The site on this ArnR1-like winged helix-turn-helix domain-containing protein, from a Candidatus Lokiarchaeota archaeon, poses a problem of mixed chemistry. Nonpolar side chains lie among acidic and basic ones, so a binder must cover oily surface without leaving buried charges unpaired. The binder here is a 119-residue nanobody. All structures and all gains or losses in binding come from calculation, not experiment.

Target sequence: MEVYTPGFNKIKELIMNEILKFIGQRLEASSRRINEFVLELKNEKIKEDRAFELIDFTYSSPYSSQVDDLLFDMVRRCIVKETRNGYKLTSHGLELVSSL

Starting nanobody: QVQLQESGGGLVQAGGSLRLSCAASGTITSSPYTGWYRQAPGKQREWVAGILGNGRAKYADFVKGRFTISRDNAKNTVFLQMNSLKPEDTAVYYCNRGDRDLDSEDAPWGKGTQVTVSS

Here is the predicted structure of the unmutated complex.
């Protein structure tokens, strides 16, 4: 099932683009670092759009299944690649970032 | 760089089963994701299933529990067990790692393996 919650779909593209930029500014980004980044993004953006409340993180060691699902989706679409230590952009992912 | 080869396709009756294999050869890298994709004549290639290095698997909605993706790390091979096959599953099936550009005409897809499901 592809469905995130309906409100999450409103912000999904923004979150994906921000993740791509985040990975692109680094050689490689771990799942932990990406989750921490998205948590920070949520905390900033929720002041402007309450839809960001729909991104759920664990309390102490930030993990979001929604972020994990977005990363899986980007991997299956060959925009990012999974590595042992996390994620890197593919050539396609680099092209997408340069157009943002 | 890993080279991937698909096998295990064939002709089966509706309700039948096939097991596809995606064997990796060449210099093994630690690219852990493998995905299965399919393309029927006149249609765009579509994602079927994928498996991450940690073993987490996801499936397209049309699979509806009929297919199972799995990995044998000793053989560097990923399998797609396809059960309860339907005529609409007829297509060429391809495996790919997430490091290929799916939207590029230059992307090196293999020859794939033909699955034909008769009614």
């Amino acid at each position: 099932m592809e469905v995130y919650t309906p409100g999450f779909n409103k912000i999904k593209e923004l979150i994906m683009n921000e993740i791509l930029k985040f990975i692109g500014q680094r050689l490689e980004a771990s799942s932990r670092r990406i989750n921490e980044f998205v948590l920070e993004l949520k905390n900033e953006k929720i002041k402007e759009d309450r839809a960001f409340e729909l991104i759920d993180f664990t309390y102490s060691s930030p993990y979001s299944s929604q972020v994990d699902d977005l990363l899986f989706d980007m991997v299956r679409r060959c925009i990012v690649k999974e590595t042992r230590n996390g994620y890197k952009l593919t050539s396609h992912g680099l092209e997408l970032v340069s157009s943002l | 760089q890993v080279q991937l080869q698909e096998s295990g396709g064939g002709l089966v009756q509706a309700g039948g089963s096939l097991r596809l294999s995606c064997a990796a050869s060449g210099t093994i890298t630690s690219s852990p994701y493998t995905g299965w994709y399919r393309q029927a004549p006149g249609k765009q290639r579509e994602w079927v299933a994928g498996i991450l290095g940690n073993g987490r698997a996801k499936y397209a909605d049309f699979v509806k529990g009929r297919f199972t993706i799995s990995r044998d790390n000793a053989k560097n091979t990923v399998f797609l067990q396809m059960n309860s096959l339907k005529p609409e599953d007829t297509a060429v099936y391809y495996c790919n790692r997430g490091d290929r550009d799916l939207d590029s005409e230059d992307a090196p897809w293999g020859k794939g393996t033909q699955v034909t499901v008769s009614s």

Numbering runs sequentially along each chain. Initially, binder Y33, W47 and L52 gather around target F72, while binder R56 and K58 pair with target aspartates and binder D99 with target K81. Each candidate derives from, and is compared with, the working design, meaning the best so far.

## Candidate 1

Y33H/G50S/L52A alters CDR1 and CDR2. Binder Y33 rests against target F72, V75 and R76; binder G50 grazes target F72; and binder L52 contacts target F72 and E82. The combination is predicted to destabilize the complex severely. No reliable pose emerges, and although lost nonpolar surface is a plausible cause, the changes cannot be judged separately.

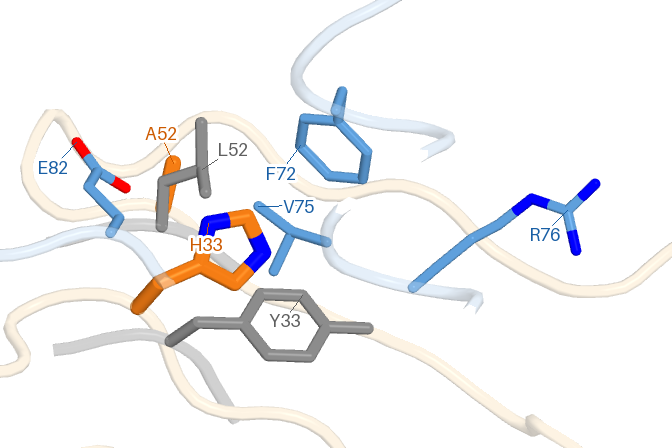
Y33H and L52A near target F72, V75, R76 and E82, with old side chains gray, new ones orange and target residues blue. Here and below, any dashes link polar atoms that lie close in one sampled model; a bond that most other predictions lack is treated as absent in the text.

## Candidate 2

L52I replaces the CDR2 leucine lying against target F72 and E82 with its isomer. The result is a poorer predicted binder, and its placement is uncertain. Isoleucine is similarly hydrophobic but branches closer to the backbone, which suggests that shape matters here.

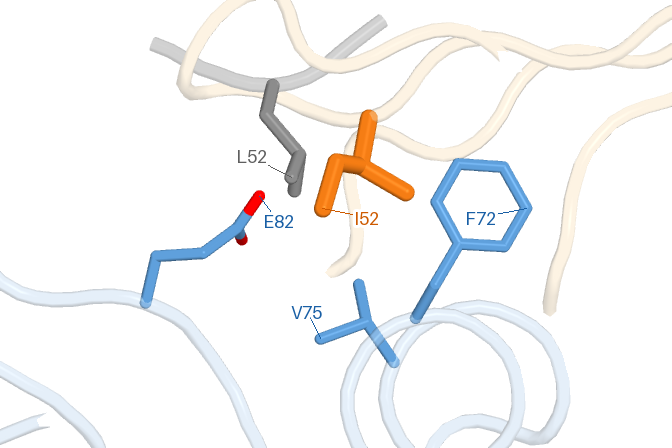
L52I beside target F72, V75 and E82.

## Candidate 3

K58L changes a CDR2 lysine that forms a salt bridge with target D69 and leans on target F72. The calculation strongly disfavors it and yields no dependable contacts. Leucine could mimic the lysine's hydrocarbon stem, but it has no charge to offer the aspartate, a likely reason for the loss.

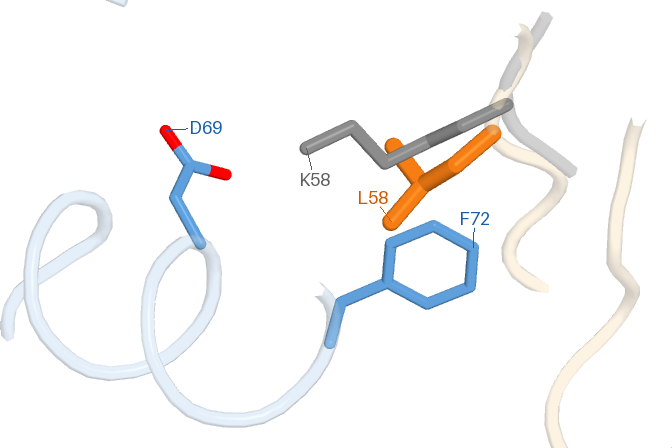
K58L with target D69 and F72.

## Candidate 4

S31R/Y33A/L52V changes a CDR1 serine that skims target E82, along with the binder tyrosine and leucine covering target F72. A large predicted loss follows, with no well-defined complex. Shrinking both covering residues may leave the phenylalanine exposed, though the added arginine could also contribute.

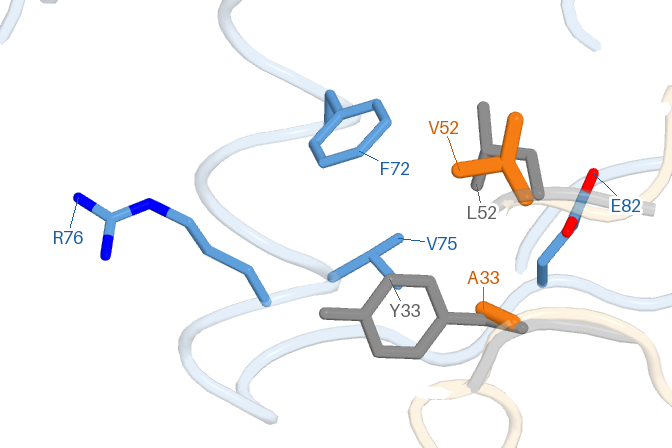
L52V and Y33A overlaid on the earlier pose, with target F72, V75, R76 and E82.

## Candidate 5

G53Y adds a ring at a CDR2 glycine whose backbone hydrogen-bonds to target E82. The change is predicted to destabilize the complex. The new geometry is unresolved, but tyrosine may crowd the loop or restrict a backbone conformation that glycine adopts easily.

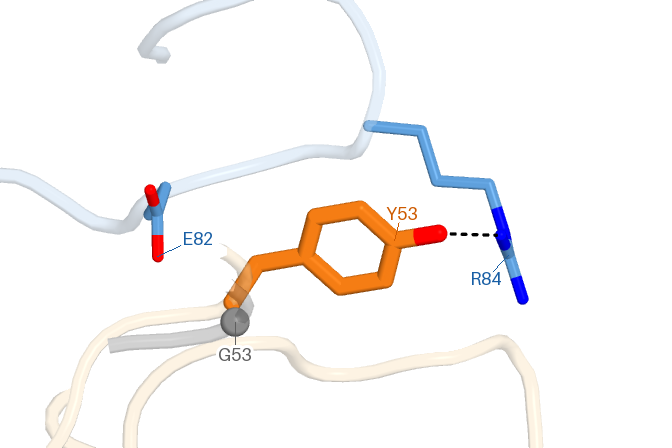
G53Y near target E82 and R84.

## Candidate 6

Y33I exchanges the CDR1 ring that meets target F72, V75 and R76 for a branched aliphatic group. This is a much poorer predicted binder, without a trustworthy pose. Hydrophobicity alone appears insufficient: a flat tyrosine ring can lie against both nonpolar groups and arginine in a way isoleucine cannot.

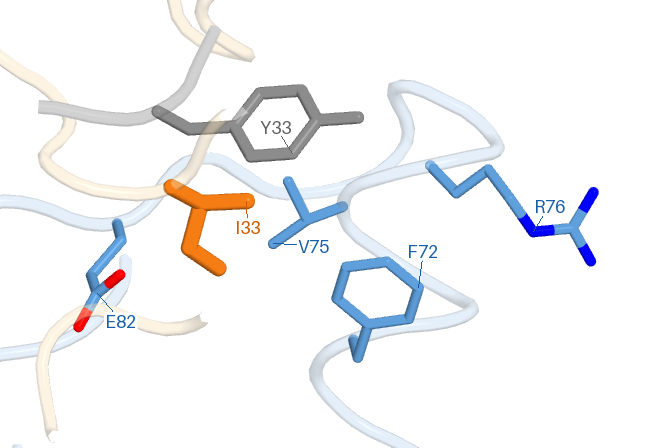
Y33I among target F72, V75, R76 and E82.

## Candidate 7

D106Y replaces a CDR3 aspartate that has no persistent contact with the target. It is predicted to stabilize the complex greatly and becomes the working design.

Binder Y106 now rests on target C78, and the pose shifts. Binder L52 reaches target V75, binder K58 gains a salt bridge to target D73, and binder D99 forms a backbone-to-backbone hydrogen bond with target R76. Framework Y37 gives up its hydrogen bond to that arginine's backbone. The benefit may come from the new packing, the removal of a negative charge or the wider rearrangement.

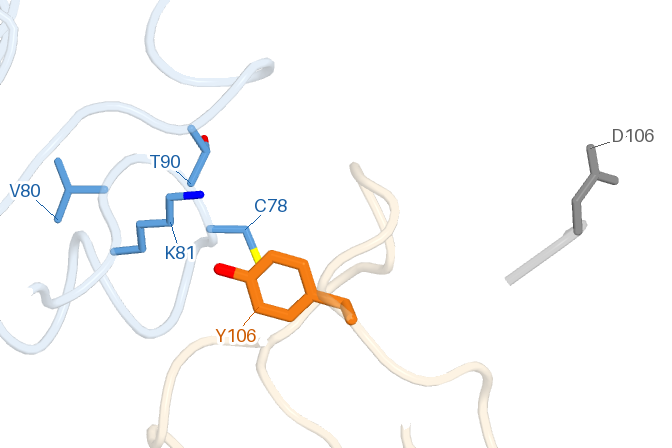
D106Y near target C78, V80, K81 and T90, with the old binder overlaid on the new pose.

## Candidate 8

Y106I substitutes the CDR3 tyrosine that sits on target C78. Predicted binding is essentially unchanged, and the working design keeps tyrosine. Isoleucine only brushes the cysteine, so the preceding gain may owe more to replacing aspartate with a bulky, uncharged residue than to the ring's particular contact.

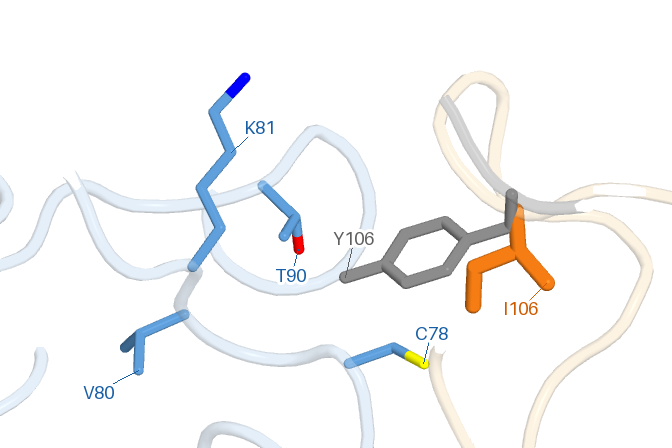
Y106I with target C78, V80, K81 and T90.

## Candidate 9

L52I recurs, now with the CDR2 leucine touching target V75 as well as F72 and E82. The predicted loss is large, and the nanobody cannot be placed reliably. Losses in both backgrounds suggest that leucine's branching fits this surface better.

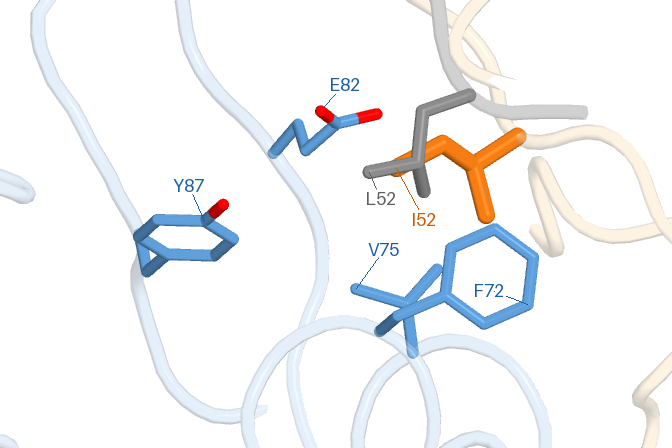
L52I beside target F72, V75, E82 and Y87.

## Candidate 10

T29S/Y59W/A107F makes a change in each CDR, all at positions lacking sustained target contact. The calculation favors the candidate, and all three changes join the working design.

The new side chains also make no lasting contact. Elsewhere in CDR3, however, binder L102 settles against target T90, and binder D103 gains a salt bridge to target K81 and a hydrogen bond to the backbone of target S91. An indirect adjustment of the loop is plausible, but no single change can be credited.

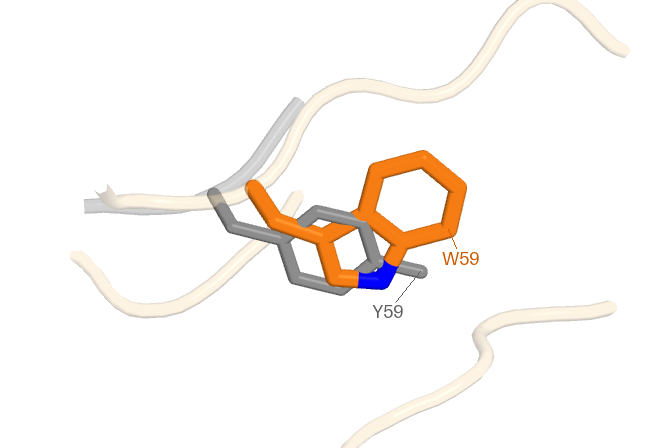
Y59W, with no target residue close enough to be drawn.

## Candidate 11

K58L/W59Y/R100Y removes two positive charges and restores tyrosine at noncontacting position 59. Binder K58 lies along target D69 and F72 and pairs with target D73; R100, in CDR3, contacts target C78 and H92, hydrogen-bonding to the latter. The candidate is a far poorer predicted binder with no settled pose. K58L was unfavorable alone in the starting design and may suffice to explain this.

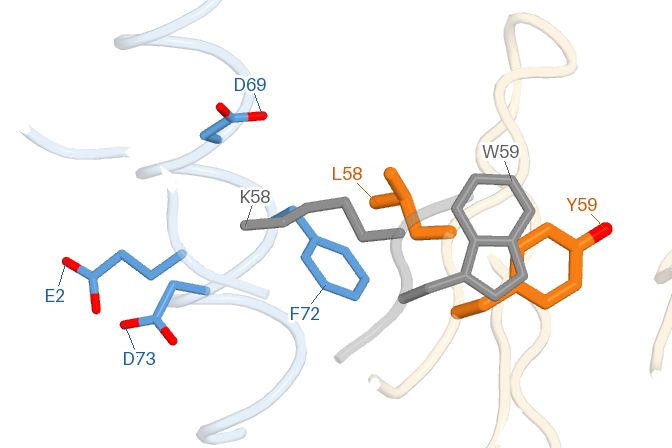
K58L and W59Y with target E2, D69, F72 and D73.

## Candidate 12

Y33G deletes the CDR1 side chain spanning target F72, V75 and R76. It is heavily disfavored by the calculation, and its contacts cannot be assigned. Glycine presumably leaves a gap where the ring sat and may loosen the loop.

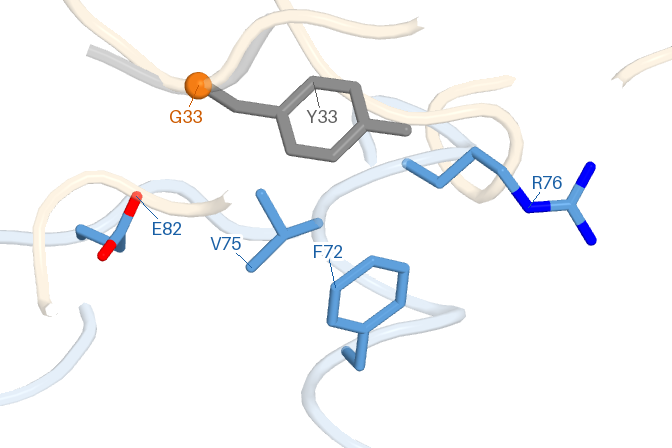
Y33G overlaid on the earlier pose, with target F72, V75, R76 and E82.

## Candidate 13

K58Y puts an aromatic residue in place of the CDR2 lysine that touches target D69 and F72 and pairs with target D73. A steep predicted loss results, leaving the pose in doubt. Neither tyrosine nor leucine substitutes for lysine, which points to a need for positive charge beside these aspartates.

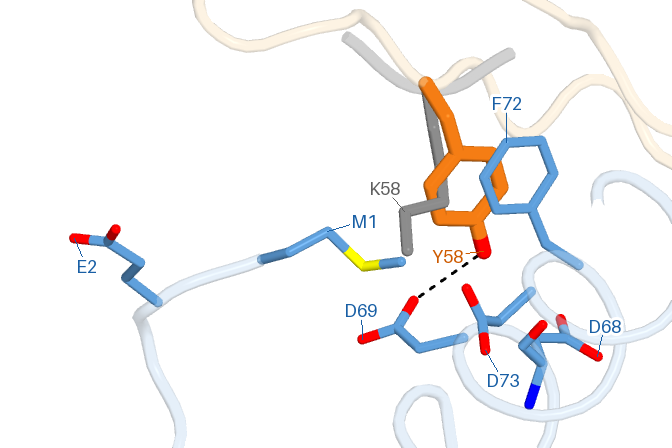
K58Y near target D68, D69, F72 and D73.

## Candidate 14

Y33W/L52I/G98V alters both binder residues that cover target F72 and V75, plus a CDR3 glycine in glancing contact with target R76 and C78. The set is predicted to destabilize the complex sharply and gives no credible arrangement. Tryptophan or valine may cause crowding, but L52I is already unfavorable alone, so their effects remain unknown.

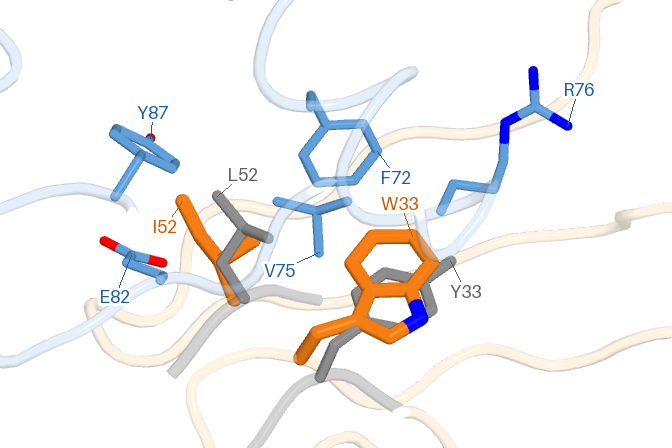
Y33W and L52I among target F72, V75, R76, E82 and Y87.

## Candidate 15

G50E introduces an acid at the CDR2 glycine that just reaches target F72. The calculation strongly disfavors it. With no reliable structure, the reason is conjectural: glutamate may lack room, or bring its charge too near target F72 and D73.

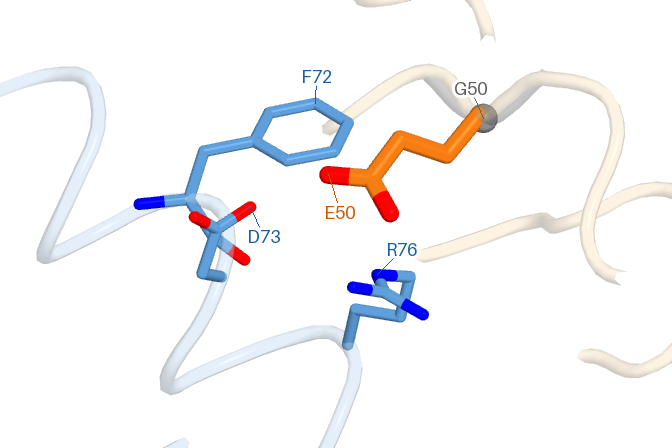
G50E overlaid on the earlier pose, with target F72, D73 and R76.

## Candidate 16

R56N/A57L/R100E spans CDR2 and CDR3. Binder R56 lies against target D68 and F72 and forms a salt bridge with target D69; binder A57 grazes target F72; and binder R100 engages target C78 and H92. The predicted loss is large and the binding mode unclear. Losing both arginines' polar contacts is a reasonable explanation, although no change is isolated.

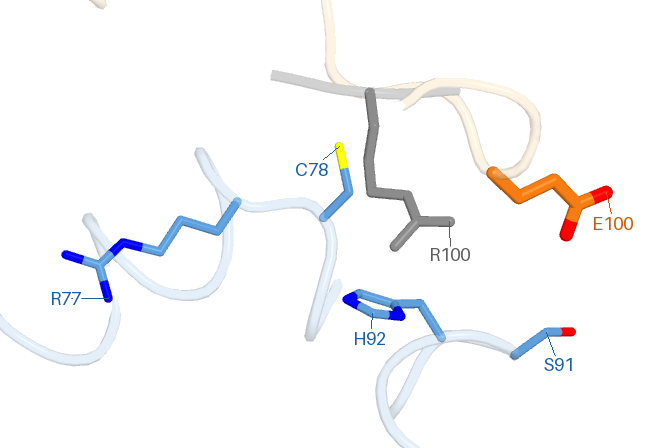
R100E overlaid on the earlier pose, with target R77, C78, S91 and H92.

## Candidate 17

S30L/R100F/L102V changes a CDR1 serine at the fringe of target K81 and E82, the CDR3 arginine on target C78 and H92, and the CDR3 leucine on target T90. The result is a much poorer predicted binder.

Binder F100 keeps contact with target C78 but not H92, and binder L30 and V102 make no stable contacts. Binder D99 loses a salt bridge to target R76, while binder D103 loses its bonds to target K81 and the S91 backbone. The changes together seem to unseat much of CDR3.

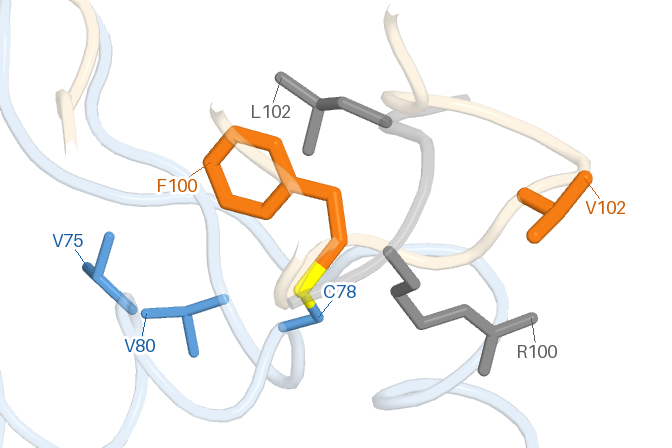
R100F and L102V near target V75, C78 and V80, with the old binder overlaid on the new pose.

## Candidate 18

I51T/A57F/R100H changes two CDR2 residues in marginal contact with target F72, and the CDR3 arginine that meets target C78 and H92. It is predicted to destabilize the complex substantially.

Binder T51 and F57 remain marginal, while binder H100 only skims target T90. Binder D99 also loses its packing, salt bridge and backbone hydrogen bond with target R76. Arginine at position 100 may help position its neighbor, though the CDR2 changes could share responsibility.

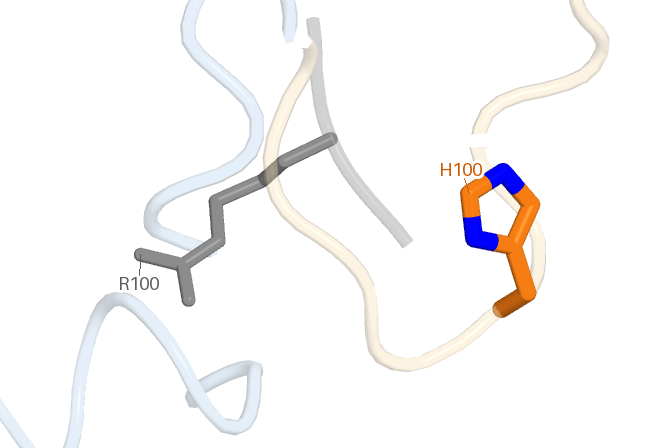
R100H, with the old binder overlaid on the new pose and no target residue near enough to be drawn.

## The resulting design

The best design overall is candidate 10, which carries T29S/Y59W/D106Y/A107F. It is a far better predicted binder than the start, with a confidently modelled interface.

Final sequence: QVQLQESGGGLVQAGGSLRLSCAASGTISSSPYTGWYRQAPGKQREWVAGILGNGRAKWADFVKGRFTISRDNAKNTVFLQMNSLKPEDTAVYYCNRGDRDLDSEYFPWGKGTQVTVSS

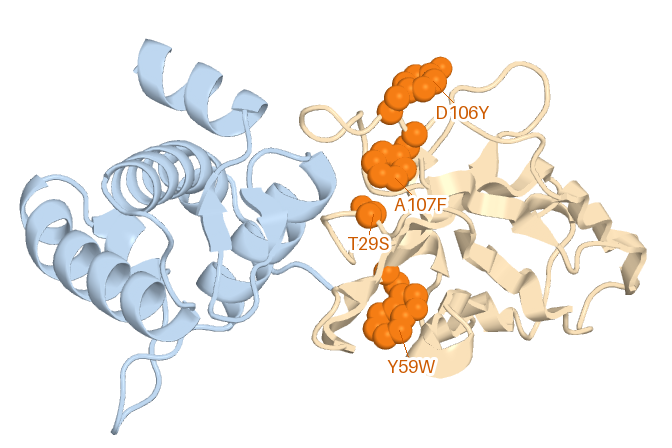
The whole final complex, with the target pale blue, the binder pale orange and side chains that differ from the start as orange spheres.

The predictions favor a closely fitted cover over target F72 and V75: tyrosine at binder position 33 and leucine at 52, supported by framework W47 against target F72 and R76. Around this core they favor long, positive side chains, with binder K58 pairing with target D73 and binder R56 with target D69. The backbones of binder G53 and N54 supply hydrogen bonds to target E82.

In CDR3, the favored arrangement places binder D99 and D103 against target R76 and K81, respectively, binder R100 against target C78 and H92, and binder L102 on target T90. Support for binder R56, R100 and L102 is less direct, because they change only in combinations. At binder position 106, an uncharged tyrosine or isoleucine serves about equally, and tyrosine is much preferred to aspartate.

Within the binder, the predictions argue against removing the ring at 33, moving the branch point at 52, neutralizing 58, or filling the glycine positions with an acid at 50 or a large ring at 53.